Substitutions in an antibody Fv against a Eubacteriales cupin domain protein

The target is a cupin domain protein from Eubacteriales, with this sequence: MNLNNNDIIKVANIDNIDEGKEIIAMNKKFKTICFVFDVGKGLPNHTHNGYASVLVYDGSVSLEFVNGEKYELNKGDFMPFDARIEHNVIARSKSKVLVTISESLAE

The starting antibody Fv, numbered sequentially along each chain, is: VH: QVQLQESGPGLVKPSETLSLTCAVSGYSISSFNGRGWIRQPPGKGLEWIGSIFNDGRTYYNPSLKSRVTISVDTSKNQFSLKLSSVTAADTAVYYCAGENFIEDSFDNWGQGTLVTVSS VL: QSVLTQPPSVSAAPGQKVTISCSGSSSDFGRVVVSWYQQLPGTAPKRLIYDNFRRASGIPDRFSGSKSGTSATLGITGLQTGDEADYYCGTWYGSDYYVFGGGTKLEIK

Backbone model:
Amino acid sequence: MNLNNNDIIKVANIDNIDEGKEIIAMNKKFKTICFVFDVGKGLPNHTHNGYASVLVYDGSVSLEFVNGEKYELNKGDFMPFDARIEHNVIARSKSKVLVTISESLAE
Amino acid sequence: QVQLQESGPGLVKPSETLSLTCAVSGYSISSFNGRGWIRQPPGKGLEWIGSIFNDGRTYYNPSLKSRVTISVDTSKNQFSLKLSSVTAADTAVYYCAGENFIEDSFDNWGQGTLVTVSS
Amino acid sequence: QSVLTQPPSVSAAPGQKVTISCSGSSSDFGRVVVSWYQQLPGTAPKRLIYDNFRRASGIPDRFSGSKSGTSATLGITGLQTGDEADYYCGTWYGSDYYVFGGGTKLEIK
């Protein structure tokens, strides 16, 4: 058990997150954020230094990279990707998504 | 390198509207999650004024909410502040700042511009 | 009456260490993350720490952050005269508005 008070180590119930965003996990290695997006909203083009994943908890999103690759994700879909490549995440319907951002696992 | 620069009149008369623009270079303002305005009266602490997010939602300091409008002009890569009905208490250095999607903090700040409210 | 309470000042000698506290209400503070900003005299604030403990790019590791219960702490070791500045904690409070602490003046004596 990790007793470090800097981390967020508690049970989160995604069904109870109704709008905006909530950080549901945070530690030295990764951070998970739950986002709630209305249709047409989302994360515009950006980068982050590290690898990431998107899990569509509810709804549907598109994930588009600057190289033109585009992925349509539906409820239950999980997609890992290199967040250093410029990308966006846009809701095709009202959606809840979990985004995890991780730093290097090499130590 | 990302740079933010405030501009606007340095002197505003009481009861008028303070109007400032933040010009962003080296980065698209759409790549910030939030665009905020913070002020600091001379010799005092930082006071957040408000922020506007990419989804169009705006959030304002409750003590200023009735007097504040923040807007974005993406075609000019700028965002702006309007603060109405100013008094001497609104004299401060005004900063614009951006926050990214992940870190929930103001990671890029302008240099600040002093606005004096005086007759 | 800031939601986030900081001591008005702290002081220490060069080479020593100092901590600066930032306290909030018990129920909401446990769910937020705290950032720390340094404001050198006559300059804009600069972010030091985000996500309670994570250093911003280019910040030396003698700056550290932690959060426990209703209190967040900025730690500075190996104090240098150039560290004399005002330090602010900040957070999105209740997901609705951003708040800064009142600020702490660090004096190097």

All structures and binding outcomes here are computational predictions, and none comes from an assay.

Is heavy-chain S30N, in CDR-H1, predicted to make the starting design stick better to the target?

Prediction: No, binding stays roughly where it was. Heavy-chain Ser30 only grazes target Pro44, and asparagine does the same, so either small polar side chain seems to suit this peripheral spot. Elsewhere, light-chain Ser68 loses contact with target Asn5, and light-chain Arg31 is no longer close to the like charge of target Lys10. The substitution is not kept.

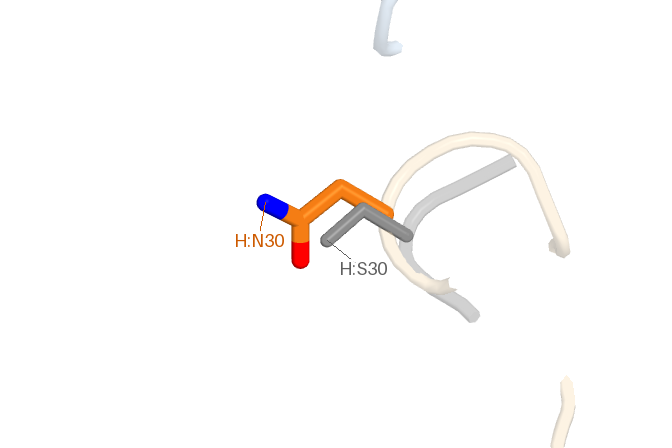
Heavy-chain S30N is shown with the old side chain gray and the new one orange; target residues, blue in close-ups, are too distant to be drawn here. The close-ups each come from a single predicted structure, whose polar contacts are dashed; a bond that most other predictions lack is treated as absent in the text.

How is light-chain D51G, in CDR-L2, expected to alter the interaction with the target?

Prediction: The interaction is greatly diminished. Light-chain Asp51 lies against target Met26 and Lys31 and forms a salt bridge with the lysine. Glycine has no side chain to supply either the charge or the packing, which probably explains the loss, although the variant cannot be placed reliably on the target. Aspartate stays.

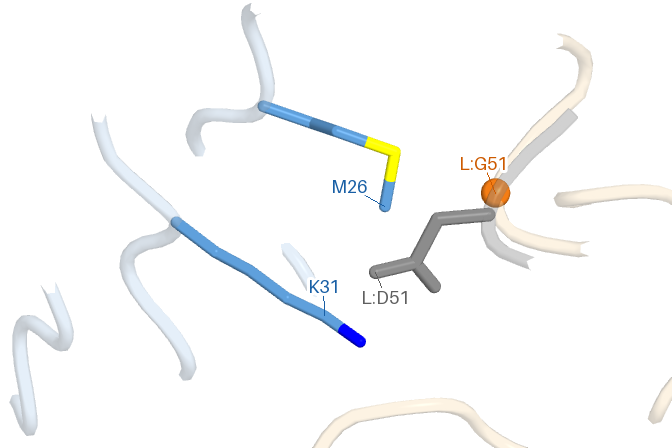
Light-chain D51G is shown with target Met26 and Lys31.

Which word fits the modelled binding of the heavy-chain N54L variant, changed in CDR-H2: stronger or weaker?

Prediction: Neither; it is about equal. Heavy-chain Asn54 rests against target Pro44, whereas leucine finds no lasting partner. Light-chain Ser68 again parts from target Asn5, and light-chain Arg31 from target Lys10. The asparagine's contact appears to be worth little, but leucine adds nothing and is not adopted.

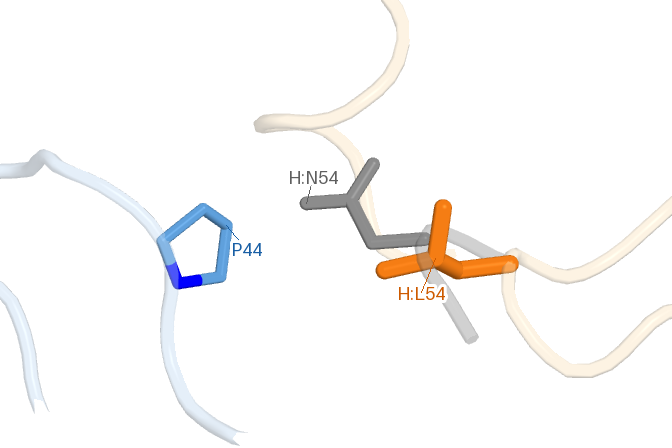
Heavy-chain N54L is shown with target Pro44.

After heavy-chain F101N, in CDR-H3, is the antibody predicted to bind more or less avidly?

Prediction: Apparently neither; binding looks unchanged. The ring of heavy-chain Phe101 lies against target Leu43 and Pro44, while its backbone hydrogen-bonds to target Lys21. Asparagine gives up that packing, keeps the backbone bond and adds a side-chain hydrogen bond to the same lysine. Heavy-chain Asn33 now meets target Pro44, and heavy-chain Ile102 trades target His48 for Phe35. These new contacts may offset the missing ring. Phenylalanine is retained.

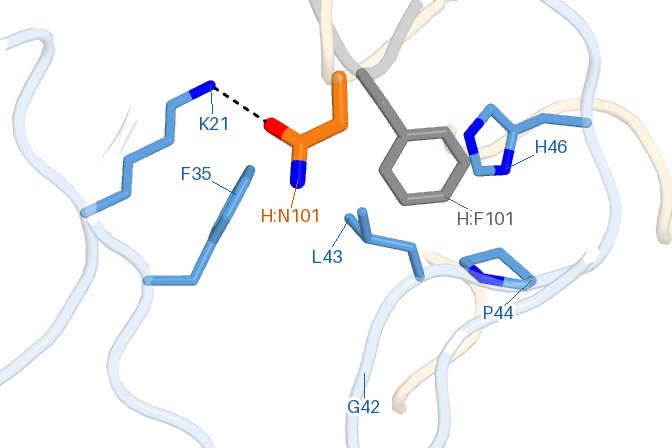
Heavy-chain F101N is shown with target Lys21, Phe35, Gly42, Leu43, Pro44 and His46.

Is the heavy-chain S31A variant, changed in CDR-H1, computed to be a stronger binder than the best design so far?

Prediction: No, it is equivalent. Heavy-chain Ser31 hydrogen-bonds to the backbone of target Asn45, which alanine, lacking the hydroxyl, merely brushes. Light-chain Ser68 also stops packing against target Asn5. The lost hydrogen bond may be cheap because water can satisfy the same backbone group. Serine remains.

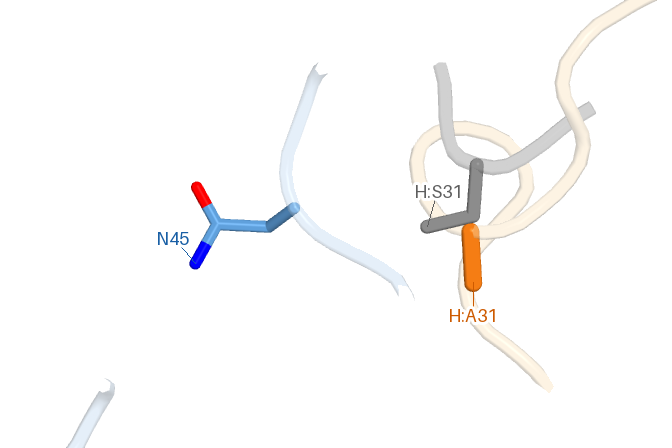
Heavy-chain S31A is shown with target Asn45.

Does heavy-chain D55R, in CDR-H2, weaken the modelled interaction?

Prediction: Yes, it weakens the interaction. Heavy-chain Asp55 makes only glancing contact with target Lys41. Arginine brings a longer, positive side chain to the neighbourhood of that lysine, so repulsion is plausible. With no dependable structure for the variant, however, the contacts cannot settle the cause. The substitution is dropped.

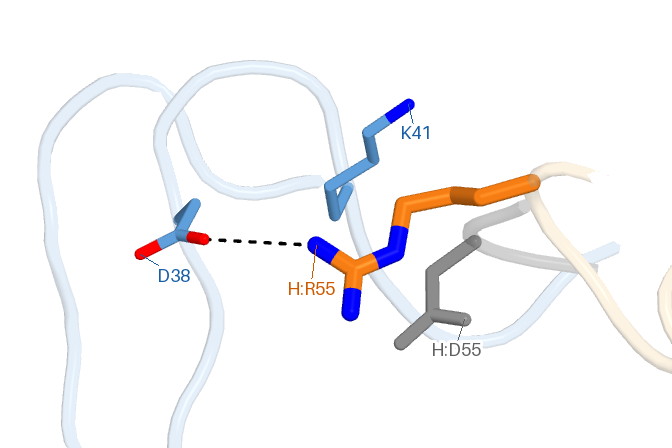
Heavy-chain D55R is shown with target Asp38 and Lys41.

Would you expect light-chain V33F, in CDR-L1, to make the antibody stick better?

Prediction: No, binding stays about the same. Light-chain Val33 leans on target Met26, and the larger phenylalanine does so without gaining another partner. Around target Asn6, light-chain Lys67 exchanges a backbone hydrogen bond for packing, and light-chain Phe53 loses contact. Light-chain Arg31 also moves away from target Lys10. Extra hydrophobic bulk seems tolerated but unrewarded, and valine stays.

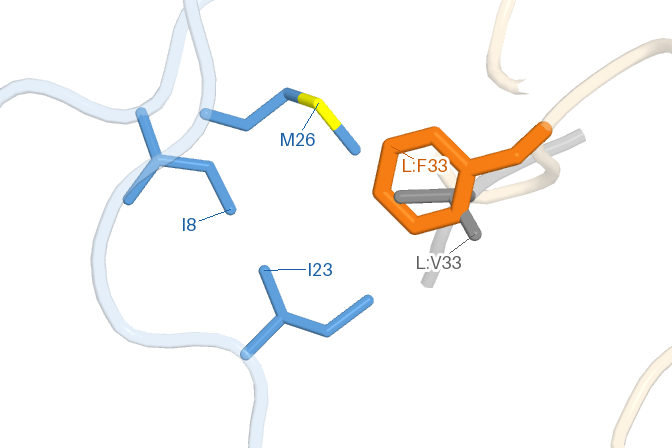
Light-chain V33F is shown with target Ile8, Ile23 and Met26.

How does light-chain D51F, in CDR-L2, alter the computed interaction?

Prediction: The interaction is diminished. Phenylalanine could in principle pack against target Met26, but it cannot replace the aspartate's salt bridge to target Lys31. Its actual contacts are uncertain because no reliable bound arrangement emerges. Alongside the glycine variant, this suggests that filling the space is not enough. Aspartate is kept.

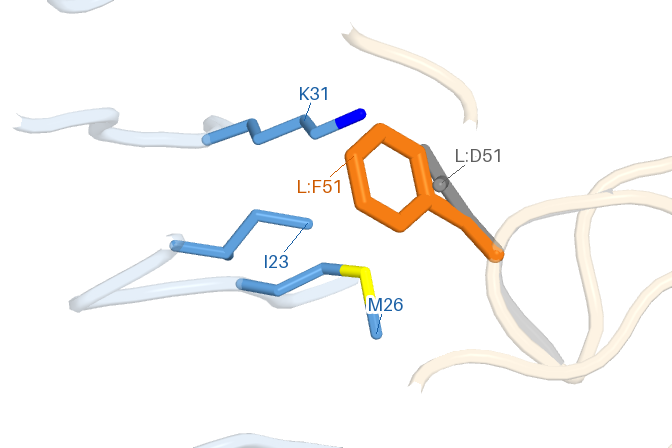
Light-chain D51F, laid onto the earlier design's pose, is shown with target Ile23, Met26 and Lys31.

Is predicted binding stronger or weaker with heavy-chain N54I, in CDR-H2?

Prediction: Neither; it is about equal. Like leucine, isoleucine gives up the asparagine's contact with target Pro44 and makes no consistent contact of its own. Packing between light-chain Ser68 and target Asn5 also goes. A hydrophobic side chain apparently has little to grip here, so the starting design stands.

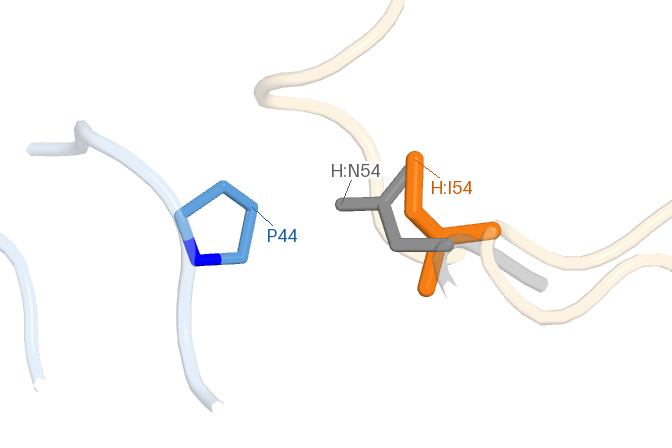
Heavy-chain N54I is shown with target Pro44.

After light-chain D51I, in CDR-L2, is the antibody expected to bind more or less avidly?

Prediction: Far less avidly, it seems. A branched hydrocarbon replaces the carboxylate that pairs with target Lys31, and again the variant's position on the target is uncertain. Tiny, aromatic and aliphatic replacements all fare worse than aspartate, making the lost negative charge the likeliest shared cause. The substitution is discarded.

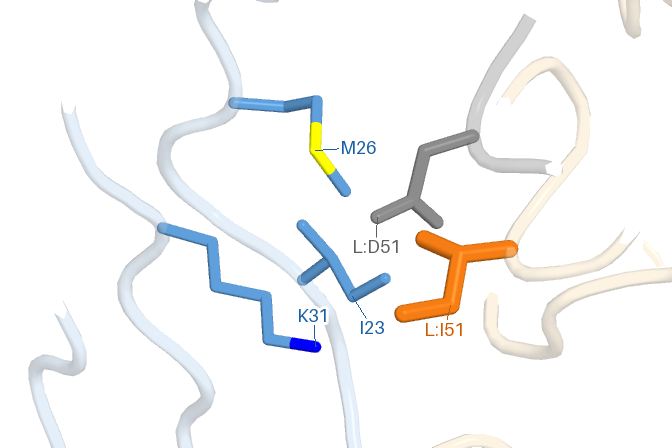
Light-chain D51I is shown with target Ile23, Met26 and Lys31.

Is the light-chain F53M variant, changed in CDR-L2, a stronger predicted binder than the best design so far?

Prediction: No, the two are equivalent. Light-chain Phe53 spreads across target Asn6, Met26, Asn27 and Lys28, of which methionine keeps Asn6 and Lys28. Light-chain Asn52 gains packing against target Asn6, while light-chain Ser68 loses its packing against target Asn5. A flexible nonpolar side chain seems an adequate stand-in for the ring, but it is not carried forward.

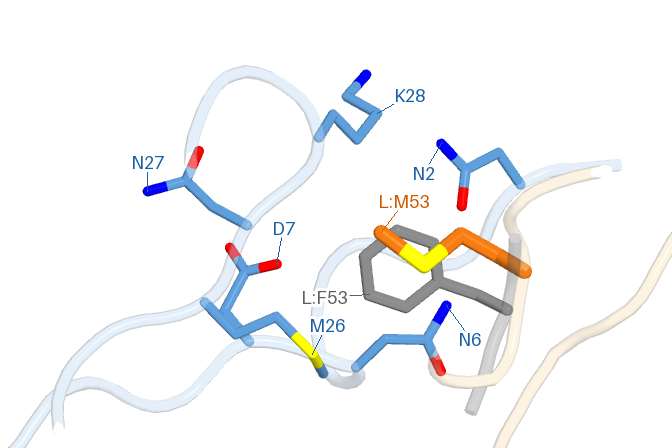
Light-chain F53M is shown with target Asn2, Asn6, Asp7, Met26, Asn27 and Lys28.

Does light-chain R31Y, in CDR-L1, weaken the predicted interaction?

Prediction: No, the interaction tightens greatly. Light-chain Arg31 holds a positive charge close to target Lys10, whereas the neutral tyrosine packs against that lysine. An aromatic ring suits the hydrocarbon stretch of a lysine side chain, so a repulsion probably gives way to a favorable contact. Earlier variants separate the like charges without benefit, which suggests that relief of repulsion is only part of the explanation.

The antibody also shifts on the target. Heavy-chain Arg57 meets target Glu19, light-chain Asn52 hydrogen-bonds to the backbone of target Asn6, and light-chain Lys67 takes over from light-chain Ser68 against target Asn5. These changes may contribute too. The R31Y variant becomes the best design so far.

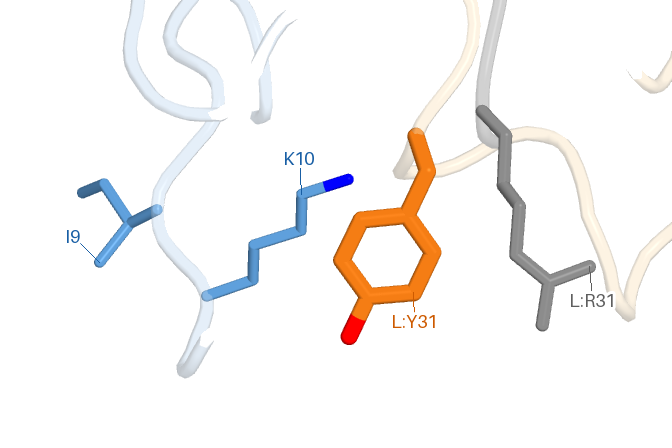
Light-chain R31Y is shown with target Ile9 and Lys10.

Is adding light-chain V33P, in CDR-L1, predicted to make this new design stick better?

Prediction: No, it makes binding worse. In the shifted complex, light-chain Val33 sits against target Ile8 and Ile23, while proline only skims target Ile23 and Met26. Lost hydrophobic packing is a likely cause, and proline's constrained backbone may also disturb the loop. A new contact between heavy-chain Phe101 and target Phe37 does not make up the difference. Valine is retained.

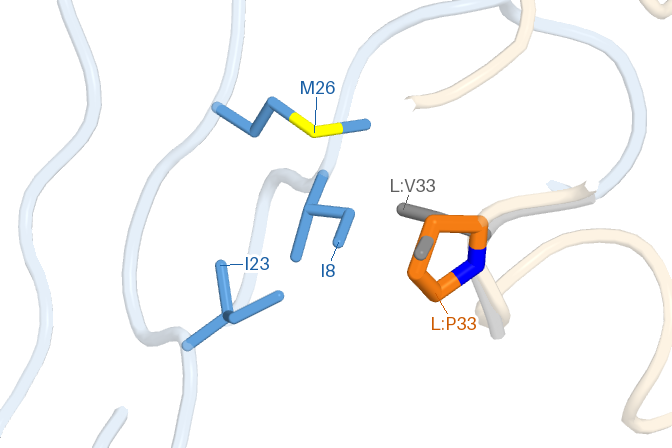
Light-chain V33P is shown with target Ile8, Ile23 and Met26.

What does heavy-chain N33Y, in CDR-H1, do to the modelled interaction?

Prediction: The interaction is enhanced. Heavy-chain Asn33 hardly reaches target Lys21, but tyrosine packs against it, and heavy-chain Glu99 gains a salt bridge to the same lysine. The ring may steady the flexible lysine where its charged tip can meet the glutamate. N33Y joins light-chain R31Y in the best design so far.

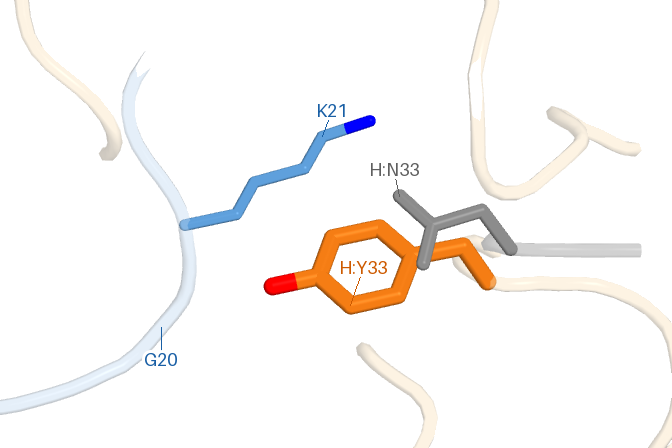
Heavy-chain N33Y is shown with target Gly20 and Lys21.

Which describes computed binding after heavy-chain I102F, in CDR-H3: stronger or weaker?

Prediction: Stronger. Heavy-chain Ile102 hydrogen-bonds through its backbone to target Lys31 and nestles against target Ile33 and Ile101. Phenylalanine preserves all of this and also reaches target Phe35, Leu43 and Val99. The larger ring appears to cover this hydrophobic surface of the target's strands more fully. I102F is carried forward with both tyrosines.

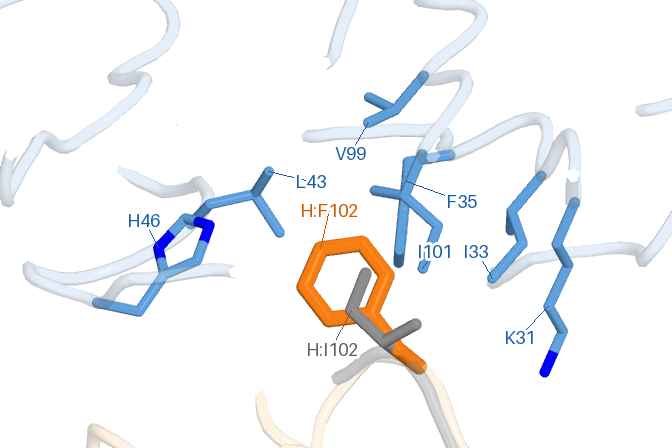
Heavy-chain I102F is shown with target Lys31, Ile33, Phe35, Leu43, His46, Val99 and Ile101.

Is heavy-chain Y33Q, in CDR-H1, expected to weaken the interaction?

Prediction: Yes, it weakens it. Glutamine lies against target Lys21, as tyrosine does, and even adds a hydrogen bond. However, heavy-chain Glu99 loses its salt bridge to that lysine, and heavy-chain Phe102 loses contact with target Val99. The bridge is absent with both asparagine and glutamine here, supporting the idea that the ring organizes its surroundings in a way an amide does not. Tyrosine stays.

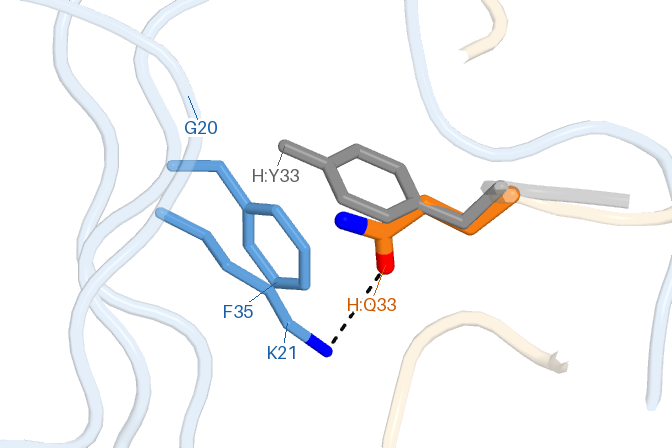
Heavy-chain Y33Q is shown with target Gly20, Lys21 and Phe35.

The best design overall combines light-chain R31Y with heavy-chain N33Y and I102F. It is predicted to bind far better than the starting design, and its interface is modelled with confidence.

Its sequence is: VH: QVQLQESGPGLVKPSETLSLTCAVSGYSISSFYGRGWIRQPPGKGLEWIGSIFNDGRTYYNPSLKSRVTISVDTSKNQFSLKLSSVTAADTAVYYCAGENFFEDSFDNWGQGTLVTVSS VL: QSVLTQPPSVSAAPGQKVTISCSGSSSDFGYVVVSWYQQLPGTAPKRLIYDNFRRASGIPDRFSGSKSGTSATLGITGLQTGDEADYYCGTWYGSDYYVFGGGTKLEIK

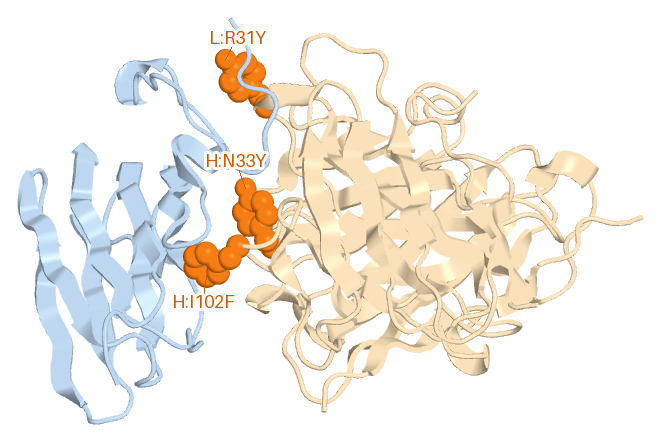
The whole final complex is shown with the target pale blue, the binder pale orange and the side chains that differ from the start as orange spheres.

Against this target, the predictions favor acidic and aromatic partners for the target's lysines. Target Lys31 calls for aspartate at light-chain position 51, and target Lys10 for tyrosine at light-chain position 31. Target Lys21 is best served by tyrosine at heavy-chain position 33, alongside salt bridges from heavy-chain Glu99 and Asp104. They also favor well-covered hydrophobic surfaces, with phenylalanine at heavy-chain position 102 against target Ile33, Phe35, Leu43, Val99 and Ile101, and a nonpolar side chain such as valine at light-chain position 33 against target Ile8 and Ile23.

Heavy-chain positions 30, 31, 54 and 101 and light-chain position 53 tolerate the substitutions tried in the starting design, with no predicted gain. In the light chain, the predictions argue against removing the charge at position 51, keeping arginine at 31 or placing proline at 33. In the heavy chain, they argue against arginine at position 55 and against trading the ring at position 33 for an amide, even one that adds a hydrogen bond.